Designing a minibinder against a HicB-like antitoxin

Our target is a bacterial protein containing a HicB-like antitoxin domain, of the kind found in toxin-antitoxin systems.

Target sequence: MDYIAVIHKDADSDWGVSFPDFPGCVTAGETLEEARRMAAEALALHVRGLAEEGLSPPRPMTLDAVARHPDFADGVAVLVSLPEARPKNVRVNVMLPQADLEAIDARAREQGVSRSSFLLRAARAALTGPGAGCGAWSDRA

The starting binder, 67 residues long: NYISEVILRMLLRAFKEFLKEHKKEIPLKTAKDIAKLMMKDLKPYLSPEEYKKYEKEFEEIVKEVYQ

The site has two parts. A target helix presents Met38, Leu45 and His46 among charged residues such as Glu41, Arg48 and Glu53, and faces the binder's first helix. Beside it, a loop with Pro23 and Gly24 leads into a strand with Val26, Thr27 and Ala28, facing the binder's second helix.

All structures and binding outcomes here come from computation, and none has been measured. Each variant is made from the best design so far, the baseline, and compared with it.

Q: Suppose the baseline acquires E17A. Which way is binding expected to move?

A: Sharply downward, most likely. Glu17, on the binder's first helix, lies against target Leu45 and forms a salt bridge with target Arg48. Alanine has neither the reach nor the charge, which may explain the loss, though the variant cannot be placed reliably on the target.

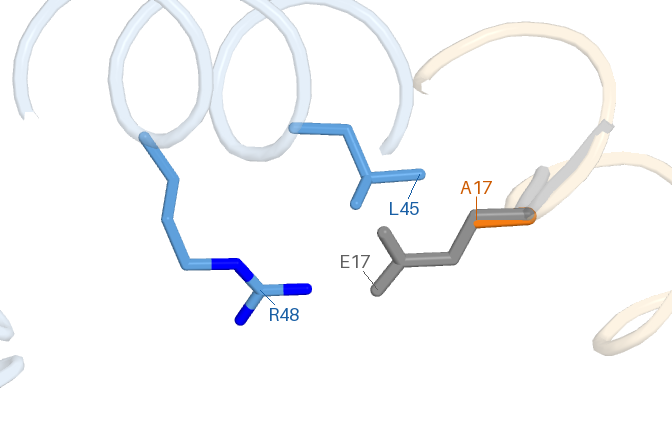
E17A overlaid on the baseline pose near target Leu45 and Arg48, with the old side chain gray, the new one orange and target residues blue. Here and below, any dashes link polar atoms that lie close in one sampled model; some don't hold up in repeat predictions, and the text doesn't count them.

Q: Are D41L and L42W together predicted to strengthen binding?

A: No, predicted binding gets far weaker. On the binder's second helix, Asp41 hydrogen-bonds to the backbone of target Gly24 and touches target Val26, while Leu42 rests on target Pro23 and Gly24. The variant has no dependable bound structure. Either the missing polar group or tryptophan's bulk could be responsible.

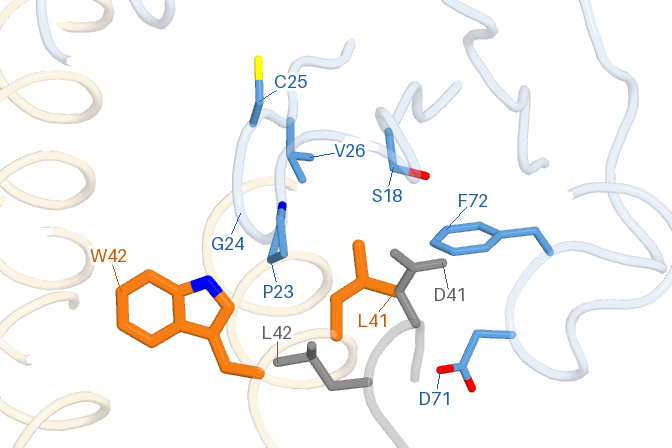
D41L and L42W beside target Pro23, Gly24 and Val26.

Q: True or false: L11F strengthens modelled binding.

A: False; modelled binding gets much weaker. Leu11, on the binder's first helix, fits against target Gly24 and His46. A rigid aromatic ring may be too large for that space, but the complex is too uncertain to show it.

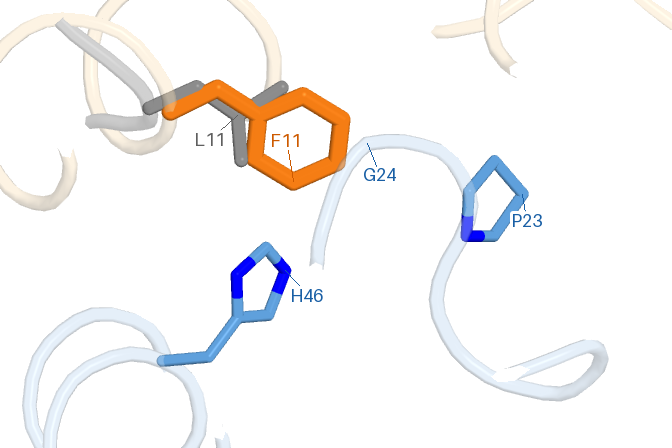
L11F with target Pro23, Gly24 and His46.

Q: Does L42E weaken predicted binding?

A: Yes, the predicted loss is large. Binder Leu42 covers target Pro23 and Gly24, and with glutamate no convincing arrangement emerges. A carboxylate there would probably have to shed water without gaining a positive partner.

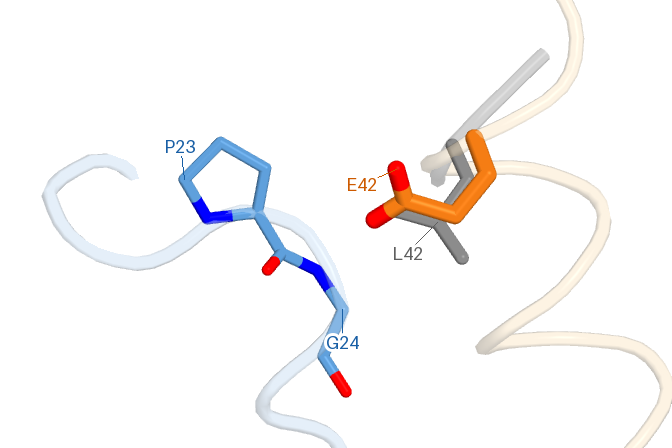
L42E next to target Pro23 and Gly24.

Q: If the baseline takes on L11N, where does computed binding go?

A: Upward, most likely. Binder Asn11 gives up leucine's contact with target His46, stays against Gly24 and adds a hydrogen bond to the backbone of Pro23. Loops often leave backbone groups available, and a compact amide seems to suit this one better than leucine or phenylalanine. L11N joins the baseline.

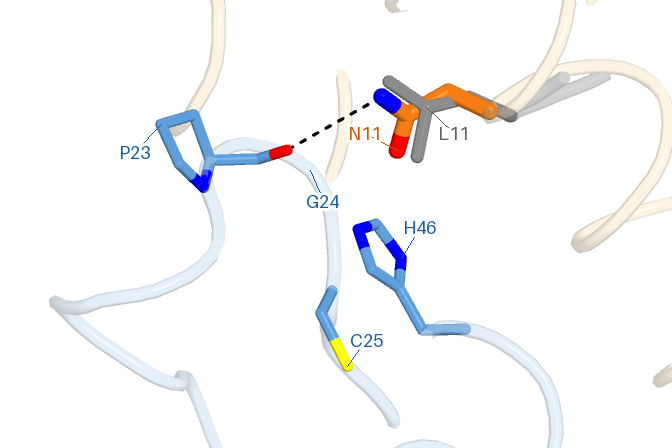
L11N among target Pro23, Gly24, Cys25 and His46.

Q: Does E17D with F18A strengthen binding in the model?

A: No, modelled binding falls steeply. Phe18, on the binder's first helix, spans target Thr27, Met38, Glu41, Ala42 and Leu45, whereas alanine only grazes Leu45. Binder Glu17 also leans on Leu45, but the shorter aspartate finds no lasting partner, and contacts elsewhere loosen. Losing the ring plausibly leaves a hollow, although the pair does not separate the two effects.

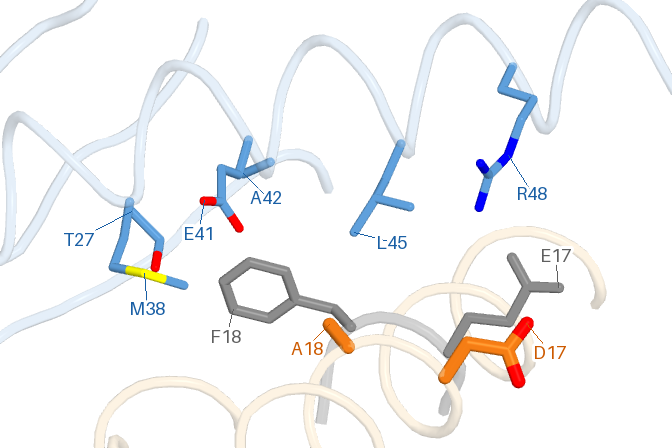
E17D and F18A facing target Thr27, Met38, Glu41, Ala42, Leu45 and Arg48.

Q: True or false: E25I plus L37A improves predicted binding.

A: False; binding is predicted to be far weaker. Glu25, on the binder's first helix, has a salt bridge to target Arg37 that isoleucine cannot make. Leu37, on the second, reaches target His8, Gly16 and Val26, while alanine merely brushes Val26. Either loss could matter, and a new contact between binder Ile7 and target Trp137 evidently does not compensate.

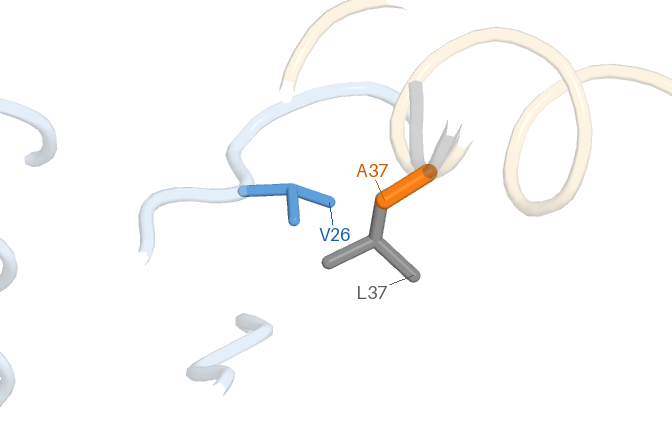
L37A near target Val26, with the baseline binder overlaid on the variant's pose.

Q: Is L42T expected to weaken binding?

A: Yes, the expected drop is large. Where binder Leu42 sits firmly on target Pro23 and Gly24, threonine hardly reaches them, and binder Ile7 also loses target Leu55. Threonine is uncharged, so this position seems to need leucine's length and nonpolar surface as well as its neutrality.

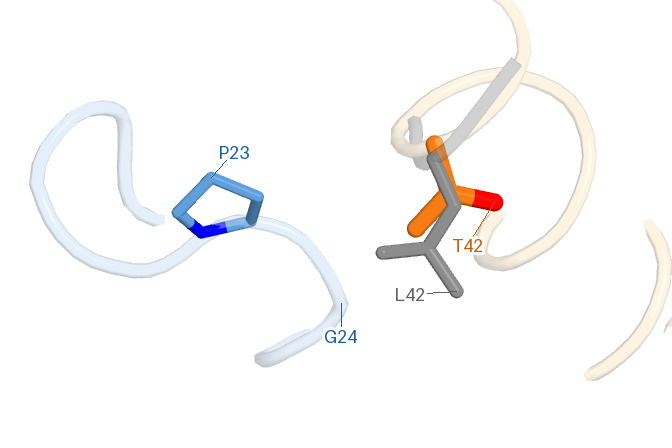
L42T alongside target Pro23 and Gly24.

Q: Imagine adding V6W and D41L to the baseline. Which way does predicted binding move?

A: Far downward, most likely. Val6, early in the binder's first helix, touches target Glu53, and binder Asp41 holds the backbone of target Gly24. The variant cannot be positioned with confidence, so its contacts offer no explanation. D41L has now appeared in two unfavorable pairs, but neither isolates it.

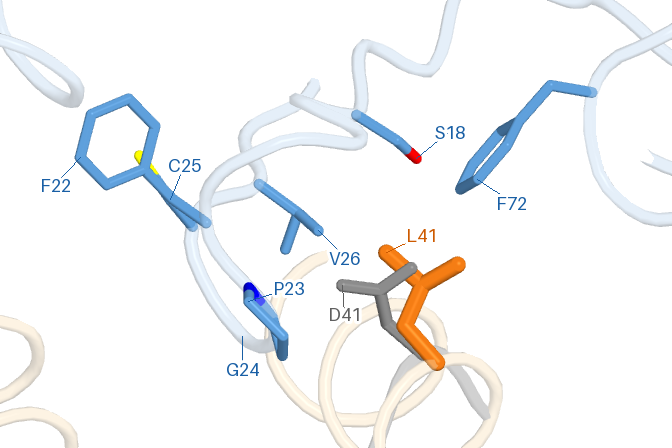
D41L overlaid on the baseline pose near target Gly24, Val26 and Phe72.

Q: Does D41L alone strengthen computed binding?

A: No, computed binding gets much weaker. Binder Leu41 finds target Asp71 and Phe72, but loses aspartate's hydrogen bond to Gly24 and its contact with Val26. The new packing apparently cannot replace a polar link to the loop. This mutation could be enough to account for both earlier pairs, though that does not clear L42W or V6W.

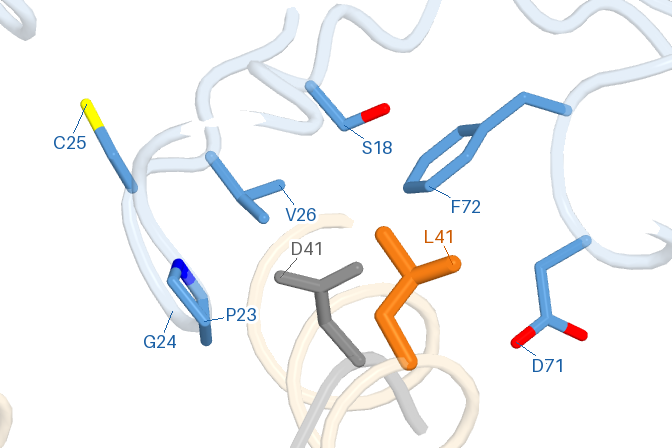
D41L with target Gly24, Val26, Asp71 and Phe72.

Q: True or false: E21R strengthens binding in the prediction.

A: False; predicted binding gets weaker. Glu21, on the binder's first helix, only skims target Leu45. Arginine settles against that leucine but brings a positive charge close to target Arg48, and binder Phe18 loses target Thr27. Repulsion may outweigh the added packing.

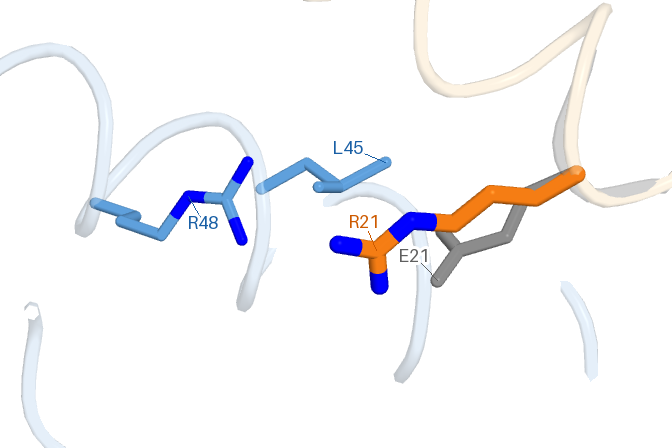
E21R near target Leu45 and Arg48, with the baseline binder overlaid on the variant's pose.

Q: Does M10L weaken modelled binding?

A: Yes, in the model it does. Met10, on the binder's first helix, stretches along target His46, Gly49, Leu50 and Glu53. Leucine keeps all but Glu53. Meanwhile binder Ile7 loses target Leu55, and binder Phe18 and His22 lose target Glu41. A branched side chain may seat the helix less well than flexible methionine does.

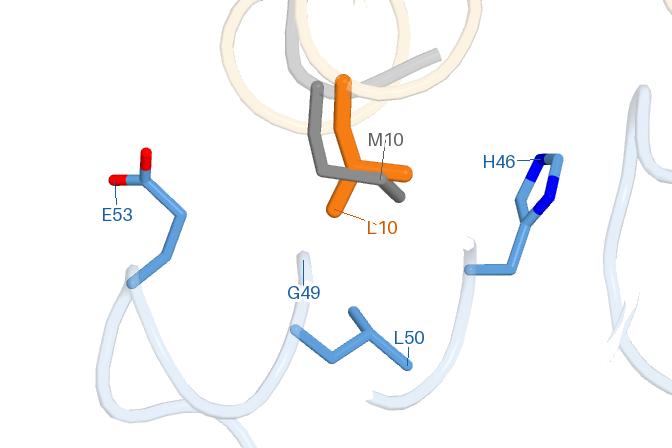
M10L against target His46, Gly49, Leu50 and Glu53.

Q: Were the baseline to acquire L42K, which way would we expect binding to move?

A: Steeply downward, most likely. With lysine in place of the binder leucine that covers target Pro23 and Gly24, no trustworthy complex emerges. Both charges and a small polar residue have now fared badly here, suggesting a need for hydrophobic contact with the proline ring.

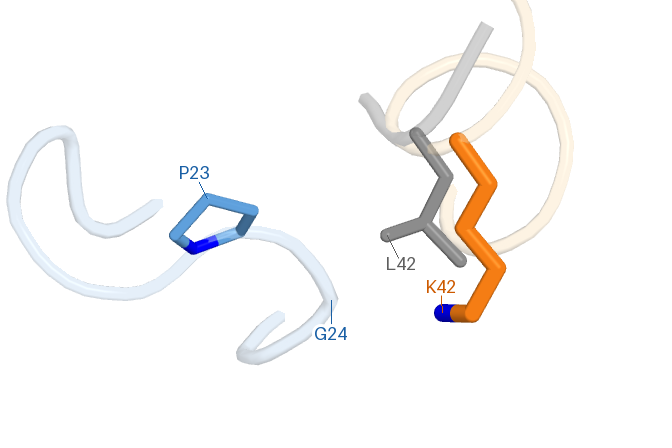
L42K beside target Pro23 and Gly24.

Q: Is A14V predicted to strengthen binding?

A: Yes, predicted binding strengthens. Ala14, on the binder's first helix, scarcely reaches target Leu45, while valine nestles against it, probably filling a small nonpolar gap. Binder Arg13 also gains a salt bridge to target Glu52, although binder Ile3 slips off target Pro23. The baseline now carries L11N and A14V.

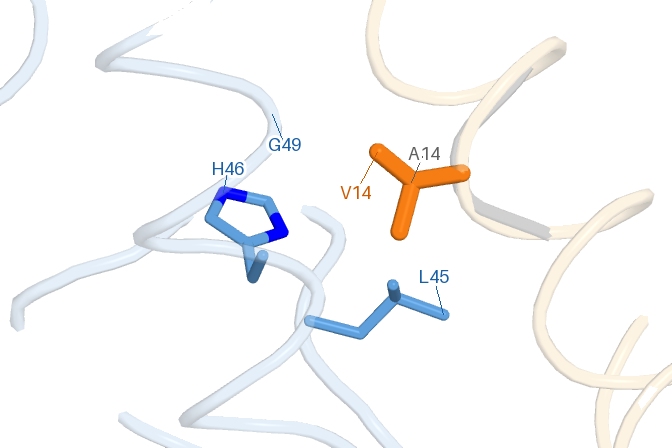
A14V near target Leu45, His46 and Gly49, with the earlier binder overlaid on the variant's pose.

Q: True or false: T30Y with Y45E strengthens computed binding.

A: False; computed binding is far weaker. Both sit on the binder's second helix. Tyr30 keeps threonine's hydrogen bond to target Asp14, and its packing shifts from target Ala28 to Asp14 and Glu30. Binder Tyr45 lies against target Pro23 and Arg140, whereas glutamate holds no consistent contact. Uncovering the proline is a plausible cost, but neither mutation is tested alone.

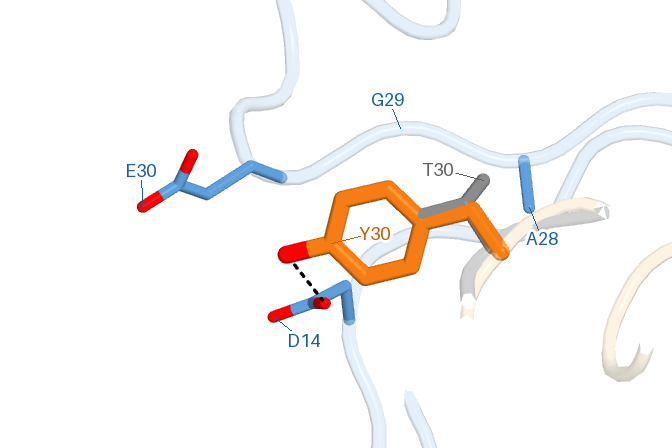
T30Y with target Asp14, Ala28, Gly29 and Glu30.

Q: Do M38A and D41S together weaken predicted binding?

A: No, they are predicted to strengthen it. The binder's Met38, on its second helix, presses on target Val26, while alanine only brushes Gly24 and Val26. Binder Ser41 also gives up Val26 but, unlike leucine, keeps the hydrogen bond to the Gly24 backbone. Elsewhere, binder Ile3, Glu25 and Thr30 gain packing against target Pro23, Met38 and Asp14, respectively. Smaller side chains may let the binder settle better, though the credit belongs to the pair. Both enter the baseline.

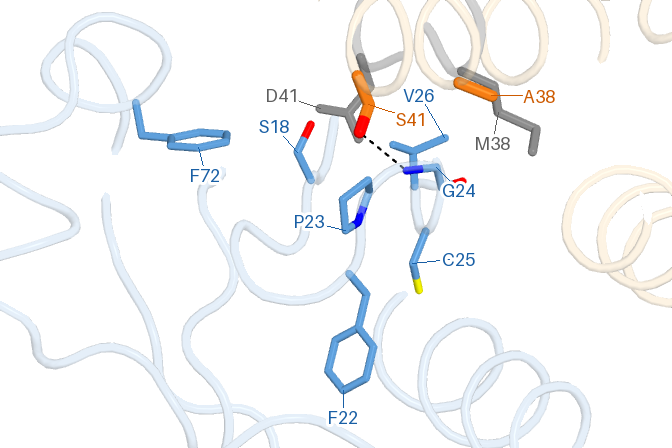
M38A and D41S near target Pro23, Gly24, Cys25 and Val26.

Q: Suppose we add K29Y to the baseline. Where does modelled binding move?

A: Probably nowhere; it stays about level. Lys29, on the binder's second helix, lightly touches the target loop at Asp12, Ser13 and Asp14. Tyrosine makes fuller contact with Asp14, perhaps too near the rim of the site to matter. The baseline keeps Lys29.

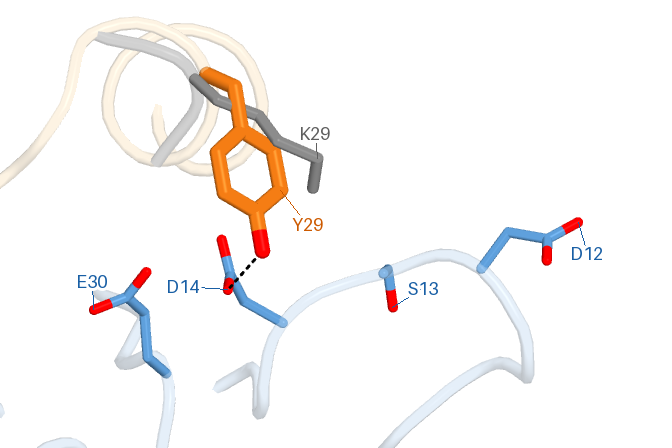
K29Y beside target Asp12, Ser13, Asp14 and Glu30.

The best design overall carries L11N, A14V, M38A and D41S. It is predicted to bind far better than the starting design, and its interface is modelled with confidence.

Final sequence: NYISEVILRMNLRVFKEFLKEHKKEIPLKTAKDIAKLAMKSLKPYLSPEEYKKYEKEFEEIVKEVYQ

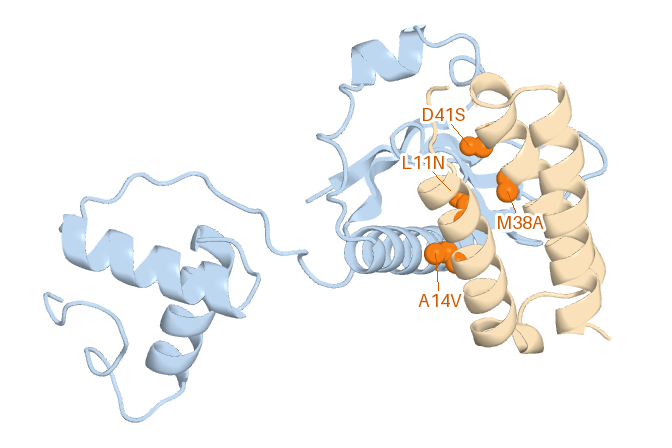
The whole final complex, with the target pale blue, the binder pale orange and the side chains that differ from the start as orange spheres.

So what does this target want from a binder? Along the target helix, the predictions favor a closely fitted nonpolar surface: flexible methionine at binder position 10, valine at 14 against target Leu45, and probably the broad ring of Phe18, which is changed only as part of a pair. At the edges, binder Glu17 pairs with target Arg48, and binder Arg13 with target Glu52 and Glu53.

At the target's Pro23 and Gly24 loop, they favor compact polar side chains that hydrogen-bond to the backbone: asparagine at binder position 11, and serine at 41 accompanied by alanine at 38. Binder Leu42 supplies hydrophobic cover and outperforms every replacement tried. Binder Leu37 on the target's strands and Tyr45 on its proline also look worth keeping, though that evidence comes from paired mutations.

The predictions disfavor charge or a short polar side chain at binder position 42, leucine at 41 or 10, phenylalanine at 11, alanine at 17, and arginine at 21 near target Arg48. Added hydrophobic bulk appears to help where it fills a gap, and to hurt where it costs a hydrogen bond to the target's backbone.